# Editing a minibinder against a VOC domain protein

The target was a VOC domain-containing protein from Actinomycetes, and the sequence used may represent just one domain of it. Its binding site consisted mainly of β-strands, rich in glycine and hydrophobic residues, and the loops around them.

Target sequence: MSAGTFVNLPADDLDRAVEFFTALGFTAGPRQPGGESAQLTLGGATHLILHTPAAFAAFAGAGVCDTATSREVIVGLGVDRPERVDALVDAAVLAGGTSLGPGQDIGFGYMRGFRDLDGHQWSFLHVPG

The binder was a 63-residue miniprotein with a strand and two helices.

Starting sequence: SIEYAIVFPFDPKKNDIFDPEFVKAGVENAKEYLIPLDGIKDPDEAEEIARVFLEALKKQYSQ

The two are predicted to dock like this:
């Protein structure tokens, strides 16, 4: 049986965050209106769990990171074609995210980053197989 | 569709992406950050993905 991996992040407005990530193509799981968390499937056995900031802080036993000045993690998501890197970051920006600049072509791969609605840092990348 | 995720701990207050030893360690430990590992058939593939990720971040943080 494969183990699952869950990335837990705080989000100020769960409904808007779910809309943002579903616009990128992630699949939202069932949830109750007014709930304190939401789940999205990123692919395979990898999931994103979003929590209200209060629920996240209580769950983690620590304060929520100020993403305006800090990063604790950067999440990269691999795609099968380099043109999808730009298409997905453009979709993130259209959904309200912030581009971190032009894509970086380093000869053996292509990557482009963005910040989500809560300031968490993400990238899409393509590495030729 | 999304083929994999790399979840990399990085705090610019603590981690210097321009330090070659930091980048080298990230590449050497790529298997610890890449999800799902079962989809990676060759350990060298995980290192290549981490190298792209870290070198692209370094370029992004430079001009």
């Amino acid at each position: 049986m494969s183990a699952g991996t869950f990335v837990n992040l705080p989000a100020d407005d769960l409904d808007r965050a779910v809309e943002f990530f579903t616009a990128l193509g992630f699949t939202a799981g069932p949830r109750q209106p007014g709930g304190e968390s939401a789940q999205l499937t990123l692919g395979g056995a990898t999931h994103l769990i979003l929590h209200t900031p209060a629920a996240f802080a209580a769950f983690a036993g620590a304060g929520v990171c100020d993403t305006a000045t800090s990063r604790e993690v950067i999440v990269g998501l691999g795609v099968d074609r380099p043109e999808r890197v730009d298409a997905l970051v453009d979709a993130a920006v259209l959904a309200g995210g912030t581009s971190l600049g032009p894509g970086q072509d380093i000869g053996f791969g292509y990557m482009r980053g963005f910040r989500d609605l809560d300031g968490h840092q993400w990238s899409f990348l393509h590495v030729p197989g | 569709s999304i083929e994999y995720a790399i979840v990399f701990p990085f705090d610019p207050k603590k981690n210097d992406i321009f330090d070659p030893e930091f980048v080298k360690a990230g590449v050497e430990n790529a298997k610890e950050y890449l999800i799902p590992l079962d989809g990676i058939k060759d350990p060298d593939e995980a290192e290549e993905i981490a190298r792209v990720f870290l070198e692209a971040l370094k370029k992004q943080y430079s001009q």

The binder's strand paired with the target through backbone hydrogen bonds to target Ile74, Gly76 and Gly78, while its second helix lay across target Ile106, Phe108, Met111 and Val127. All structures and effects on binding described here were computed, not measured. Each design was compared with the parent sequence, meaning the best one up to that point.

## D11K

The D11K design ranked far lower than the starting sequence. Binder Asp11 sat in the loop after the strand and only grazed target Arg71. With lysine there, the binder could not be placed reliably. A positive charge near an arginine may have been unfavorable, although there were no trustworthy new contacts to inspect.

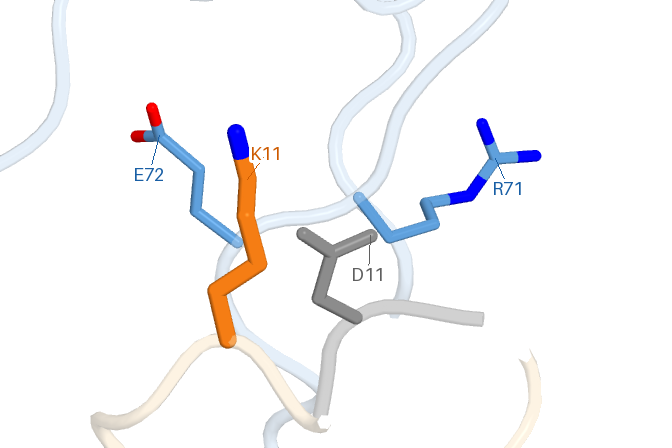
D11K is shown with the old side chain in gray, the new one in orange, and target Arg71 and Glu72 in blue. In every panel, a dashed line is a polar contact in that particular model; the text counts only contacts that most of the models share.

## D11N

D11N also came out behind in the prediction, though by less. Asparagine has roughly the shape of aspartate without its charge, yet the binder's placement again became uncertain. Together, the two edits suggested that a negative charge was useful here, perhaps to complement target Arg71 or to organize the binder's loop. Asp11 stayed.

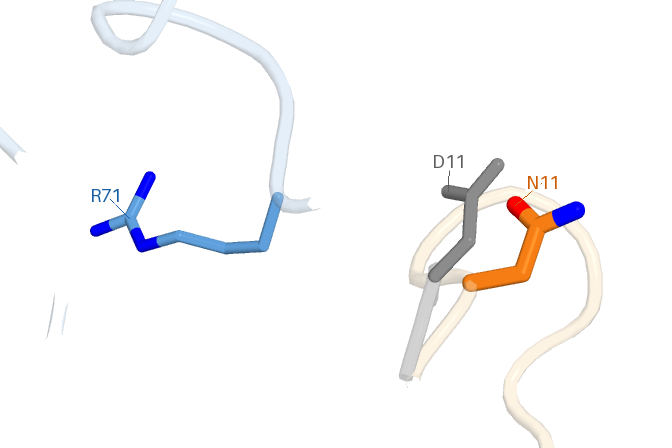
D11N is shown beside target Arg71.

## E45R

E45R was predicted to stabilize the complex and became part of the parent sequence. Glu45, in the binder's second helix, had made no consistent contact with the target. Arginine rested against target Val127 and formed hydrogen bonds to the backbone of Val127 and Pro128. Its long side chain can donate hydrogen bonds to carbonyl oxygens, which glutamate's carboxylate cannot, and this probably explained the gain.

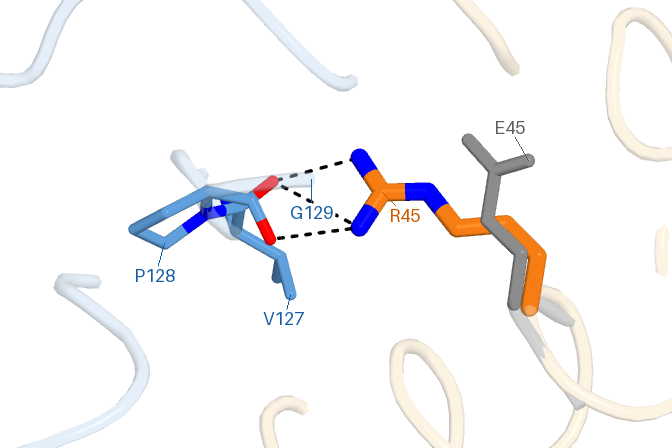
E45R is shown with target Val127, Pro128 and Gly129.

## I2H and Q60V

Combining I2H with Q60V was predicted to be strongly deleterious, and neither was kept. Binder Ile2, just before the strand, had nestled among target Phe26, Leu42, Leu77 and Phe124, while Gln60 in the second helix had touched target Leu100. The edited binder had no dependable docked position. Polar histidine in a hydrophobic pocket was a plausible cause, but this design could not separate the two edits.

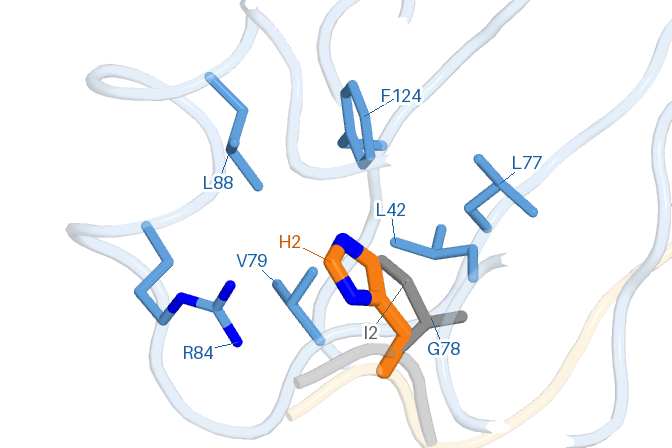
I2H is shown among target residues including Leu42, Leu77 and Phe124.

## E48L

With E48L, the modelled interaction got stronger. Glu48, in the binder's second helix, had leaned on target Val127. Leucine kept that contact and also reached target Phe108, so a nonpolar side chain apparently suited these neighbors better than a charged one. Elsewhere, binder Ile6 gained contact with target Leu125, while some packing was lost, including that of binder Ile2 with target Phe124. E48L was carried forward.

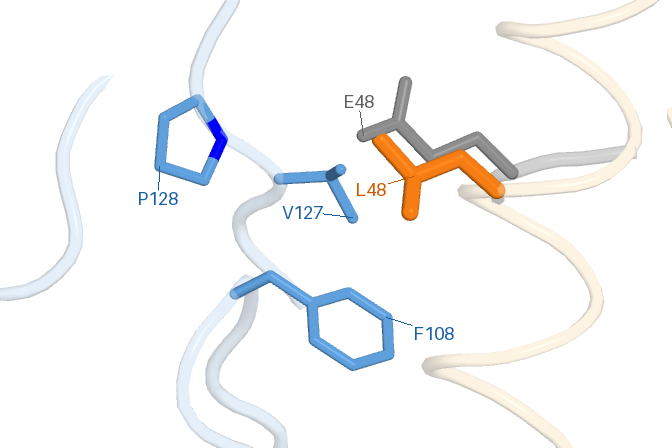
E48L is shown with target Phe108, Val127 and Pro128.

## D38N

The D38N design ranked lower than the parent sequence and was set aside. Neither aspartate nor asparagine at this position in the binder's first helix made lasting contact with the target. Some packing shifted elsewhere, but the contacts offered no clear explanation.

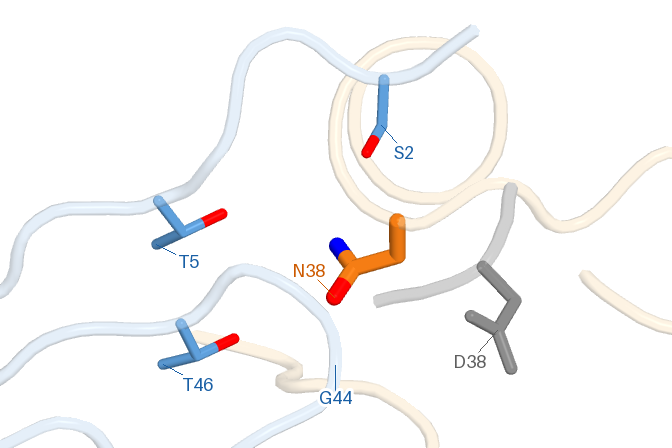
D38N is shown near target Ser2, Thr5, Gly44 and Thr46, with the old binder superimposed on the new pose.

## I35V

I35V was predicted to destabilize the complex, so isoleucine stayed. This residue in the binder's first helix lay against target Thr5 both before and after the edit. Valine is one carbon smaller and may have filled the space less well. A contact can persist even as the fit becomes looser.

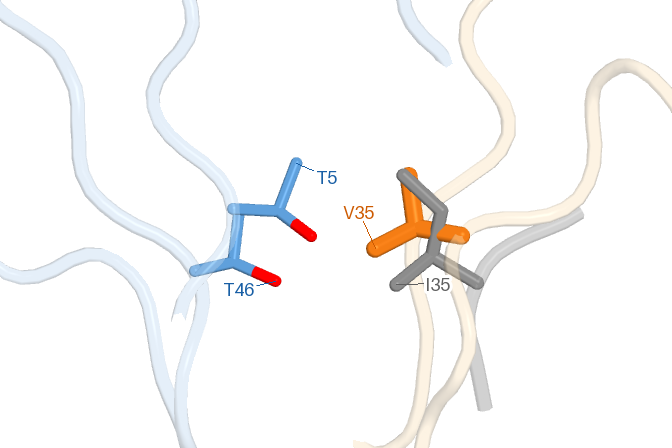
I35V is shown with target Thr5 and Thr46.

## L48K

L48K came out behind in the prediction, and Leu48 was retained. Lysine still touched target Phe108 and Val127, and it added a hydrogen bond to the backbone of target Pro128. That bond apparently did not repay the cost of bringing a charge to a nonpolar patch. Leucine had now outranked both an acidic and a basic residue here, pointing to a preference for hydrophobic packing.

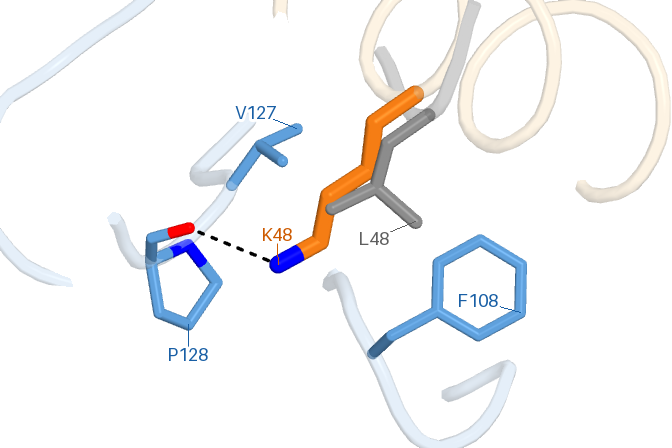
L48K is shown beside target Phe108, Val127 and Pro128.

## I2V

The modelled interaction got much weaker with I2V, and the edit was dropped. In the parent sequence, binder Ile2 contacted target Phe26 and Leu77. Valine touched both, as well as Leu42, so the local contacts did not explain the size of the loss. The shorter side chain may have filled the pocket poorly or shifted the binder, since distant contacts changed too: binder Pro12 lost its packing with target Arg71, as did binder Gln60 with target Leu100.

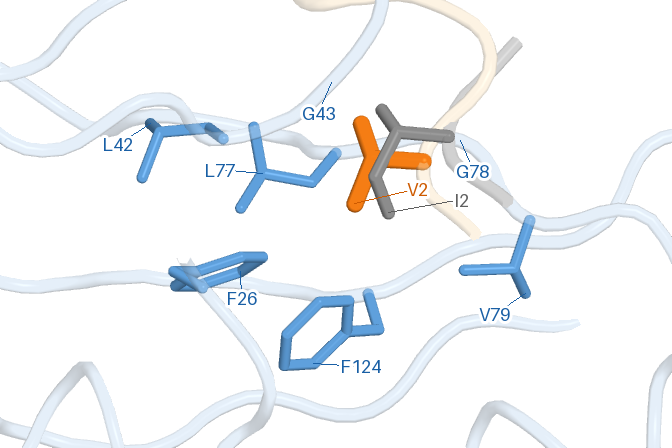
I2V is shown among target residues including Phe26, Leu42, Leu77 and Phe124.

## Y33Q and D38N

Together, Y33Q and D38N were predicted to be beneficial, and both entered the parent sequence. Both lay in the binder's first helix. Position 33 had no persistent target contact before or after, while Asn38 now brushed target Thr5 and Thr46. Among other shifts, binder Ala5 came to rest against Thr46.

D38N alone had ranked lower against the same parent sequence, so adding Y33Q made the difference in that background. Whether it would have helped alone was untested. Its effect was presumably indirect, perhaps through the seating of the helix.

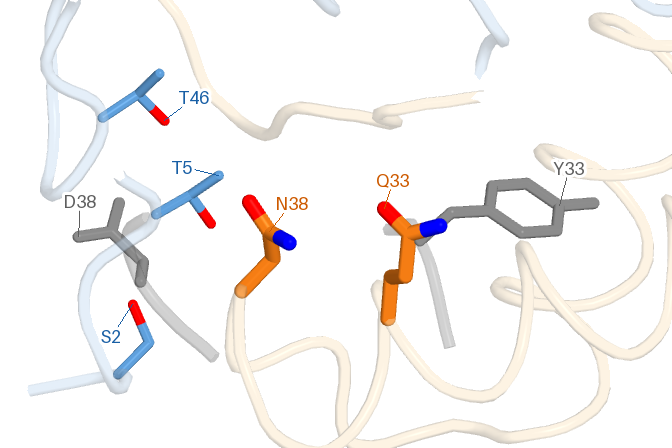
Y33Q and D38N are shown with target Ser2, Thr5 and Thr46, with the old binder overlaid on the new pose.

## P9F and E32I

The design carrying P9F and E32I ranked far lower and was discarded. Pro9, at the end of the binder's strand, had lightly touched target Glu72 and Val73, and Glu32 in the first helix had no regular partner on the target. After the edits, no reliable arrangement of the complex emerged. Losing proline's backbone constraint or altering the helix surface could each have contributed.

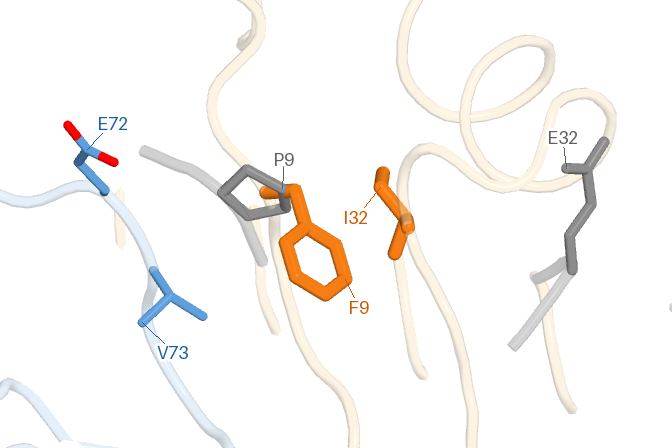
P9F and E32I are shown with target Glu72 and Val73.

## L37I

L37I was predicted to be neutral, and the parent sequence was unchanged. Leu37, in the binder's first helix, skimmed target Ala3, Gly4 and Thr5. Isoleucine did the same and just reached Ser2. Such loose contact probably did little to distinguish the two isomers.

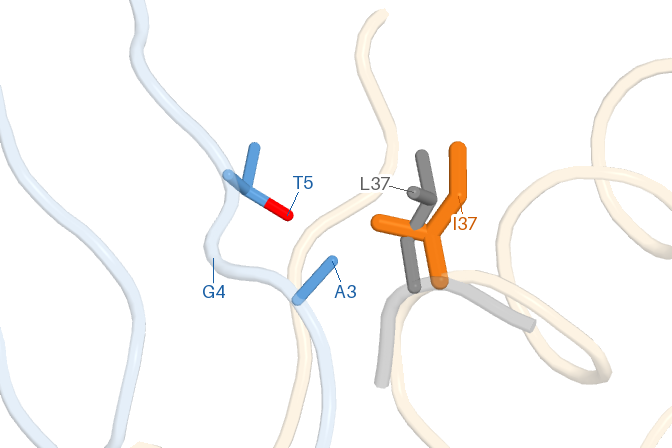
L37I is shown with target Ala3, Gly4 and Thr5.

## P36R

P36R came out ahead in the prediction and was kept. Proline and arginine alike made only glancing contact with target Ala3, so direct contacts did not account for the gain. Position 36 lay in the binder's first helix, and proline lacks the amide hydrogen used in helical hydrogen bonds. Replacing it may have made the helix more regular. Elsewhere, binder Phe8 gained packing against target Ile74.

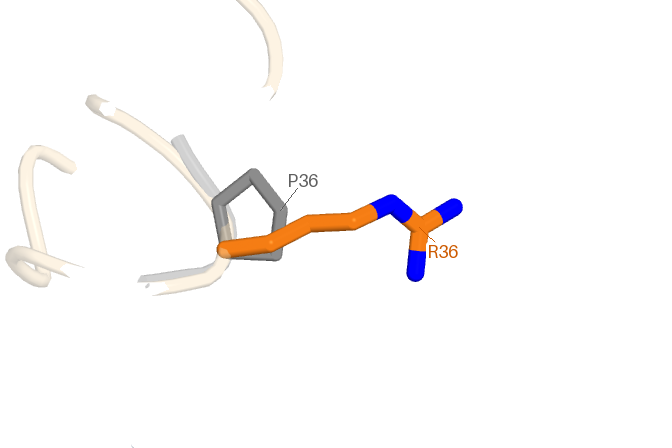
P36R is shown with no target residue near enough to be drawn.

## Y4F and P12W

Y4F with P12W was predicted to destabilize the complex, and neither was adopted. In the binder's strand, phenylalanine preserved Tyr4's backbone hydrogen bond to target Gly78 and its packing with Gly78 and Leu125. In the following loop, Pro12 had grazed target Arg71, whereas tryptophan lay against target Thr69. The cost could have come from the missing hydroxyl, a less constrained loop, or both.

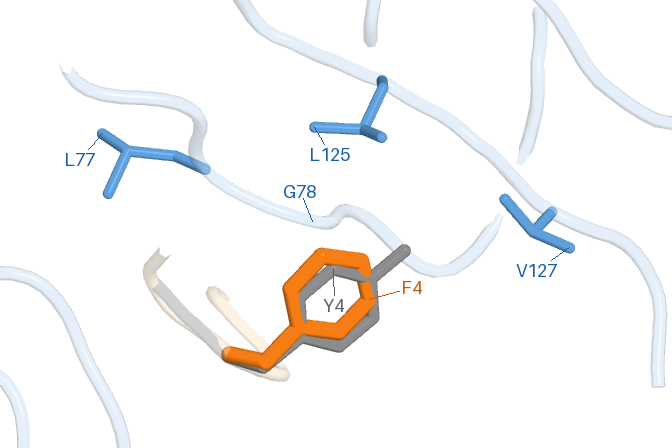
Y4F is shown with target Leu77, Gly78, Leu125 and Val127.

## K59H

The K59H design ranked about level with the parent sequence, which kept lysine. Lys59, in the binder's second helix, contacted target Gln104 and hydrogen-bonded to the backbone of Asp105. Histidine retained only the Gln104 contact, suggesting that the hydrogen bond contributed little.

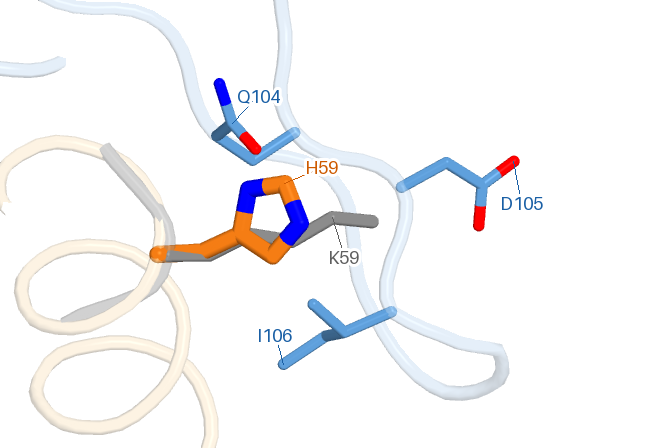
K59H is shown with target Gln104, Asp105 and Ile106.

## I6S

I6S weakened the modelled interaction and was not retained. The backbone hydrogen bond from this strand position to target Gly76 survived, but neighboring binder residues Tyr4, Ala5 and Phe8 lost packing with target Leu125, Thr5 and Ile74, respectively. Isoleucine is hydrophobic and favors strands, so small, polar serine may have supported this segment less well.

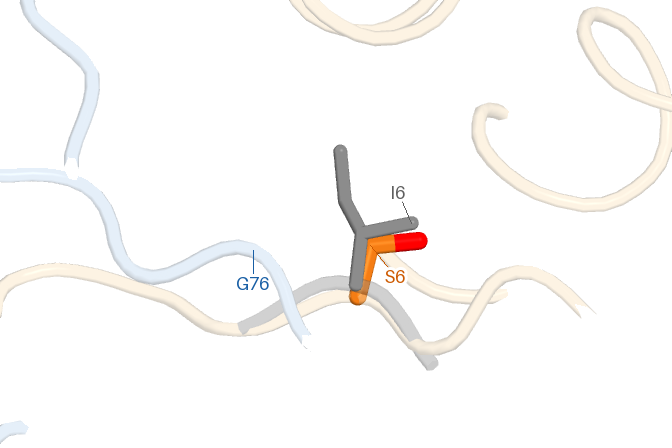
I6S is shown beside target Gly76.

## F53Y

F53Y was predicted to be deleterious, so phenylalanine stayed. Phe53, in the binder's second helix, covered target Ile74, Gly76 and Met111. Tyrosine kept the latter two contacts and reached Leu125, but exchanged packing against Ile74 for a hydrogen bond to its backbone. Binder Phe8 also lost its packing with Ile74. Accommodating a hydroxyl in this nonpolar region probably cost more than the bond returned.

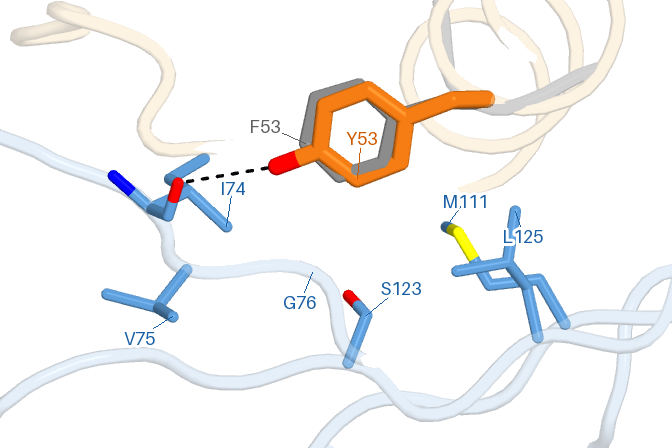
F53Y is shown among target residues including Ile74, Gly76, Met111 and Leu125.

## E55D

E55D left the modelled interaction essentially unchanged and was not carried forward. Both acidic residues, in the binder's second helix, made only marginal contact with target Ile106. Shortening a peripheral side chain while keeping its charge apparently mattered little.

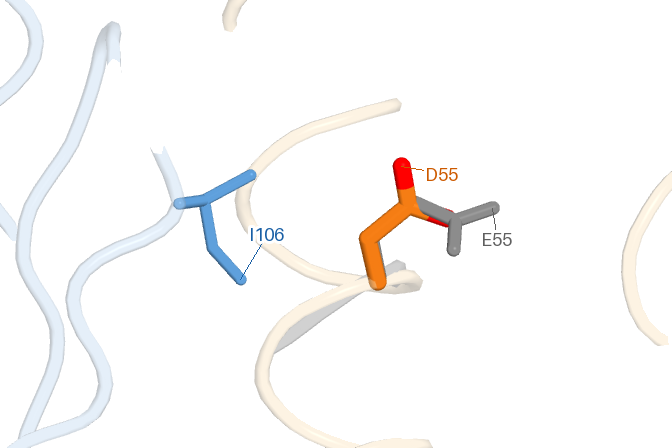
E55D is shown beside target Ile106.

## The design with Y33Q, P36R, D38N, E45R and E48L

The best design overall carried these five edits and ranked far higher than the start, with a confidently predicted interface.

Final sequence: SIEYAIVFPFDPKKNDIFDPEFVKAGVENAKEQLIRLNGIKDPDRAELIARVFLEALKKQYSQ

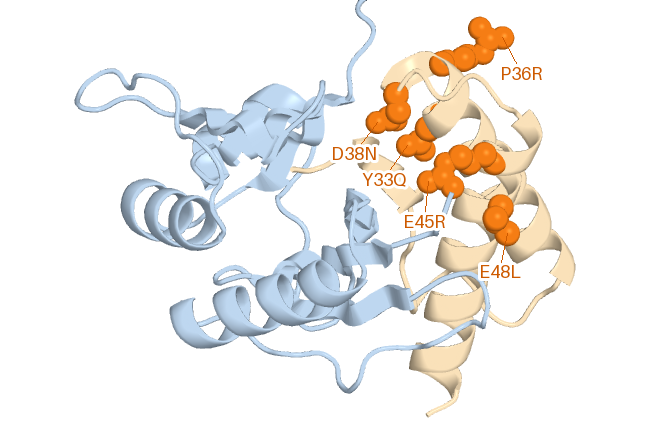
The whole final complex is shown with the target in pale blue, the binder in pale orange, and side chains that differ from the start as orange spheres.

## What this target wants from a binder

The predictions favored a binder whose backbone, from Glu3 to Phe10, paired with target Glu72, Ile74, Gly76 and Gly78. Isoleucine was preferred over serine at binder position 6. At position 2, isoleucine suited the hydrophobic pocket around target Phe26, Leu42, Leu77 and Phe124, where even valine ranked far lower.

Along the binder's second helix, the predictions favored nonpolar Leu48 against target Phe108 and Val127, Phe53 against target Ile74 and Met111, and a long hydrogen-bond donor, Arg45, at the backbone of target Val127 and Pro128. They also preferred acidic Asp11 in the binder's loop and, in its first helix, Ile35, arginine over proline at 36, and Gln33 together with Asn38. Binder positions 37, 55 and 59 tolerated the substitutions tried.

The changes to avoid, according to the predictions, were shrinking the binder's isoleucines at 2, 6 and 35, removing or reversing the charge at 11, and putting charged or polar groups at 48 and 53, even when they added a hydrogen bond.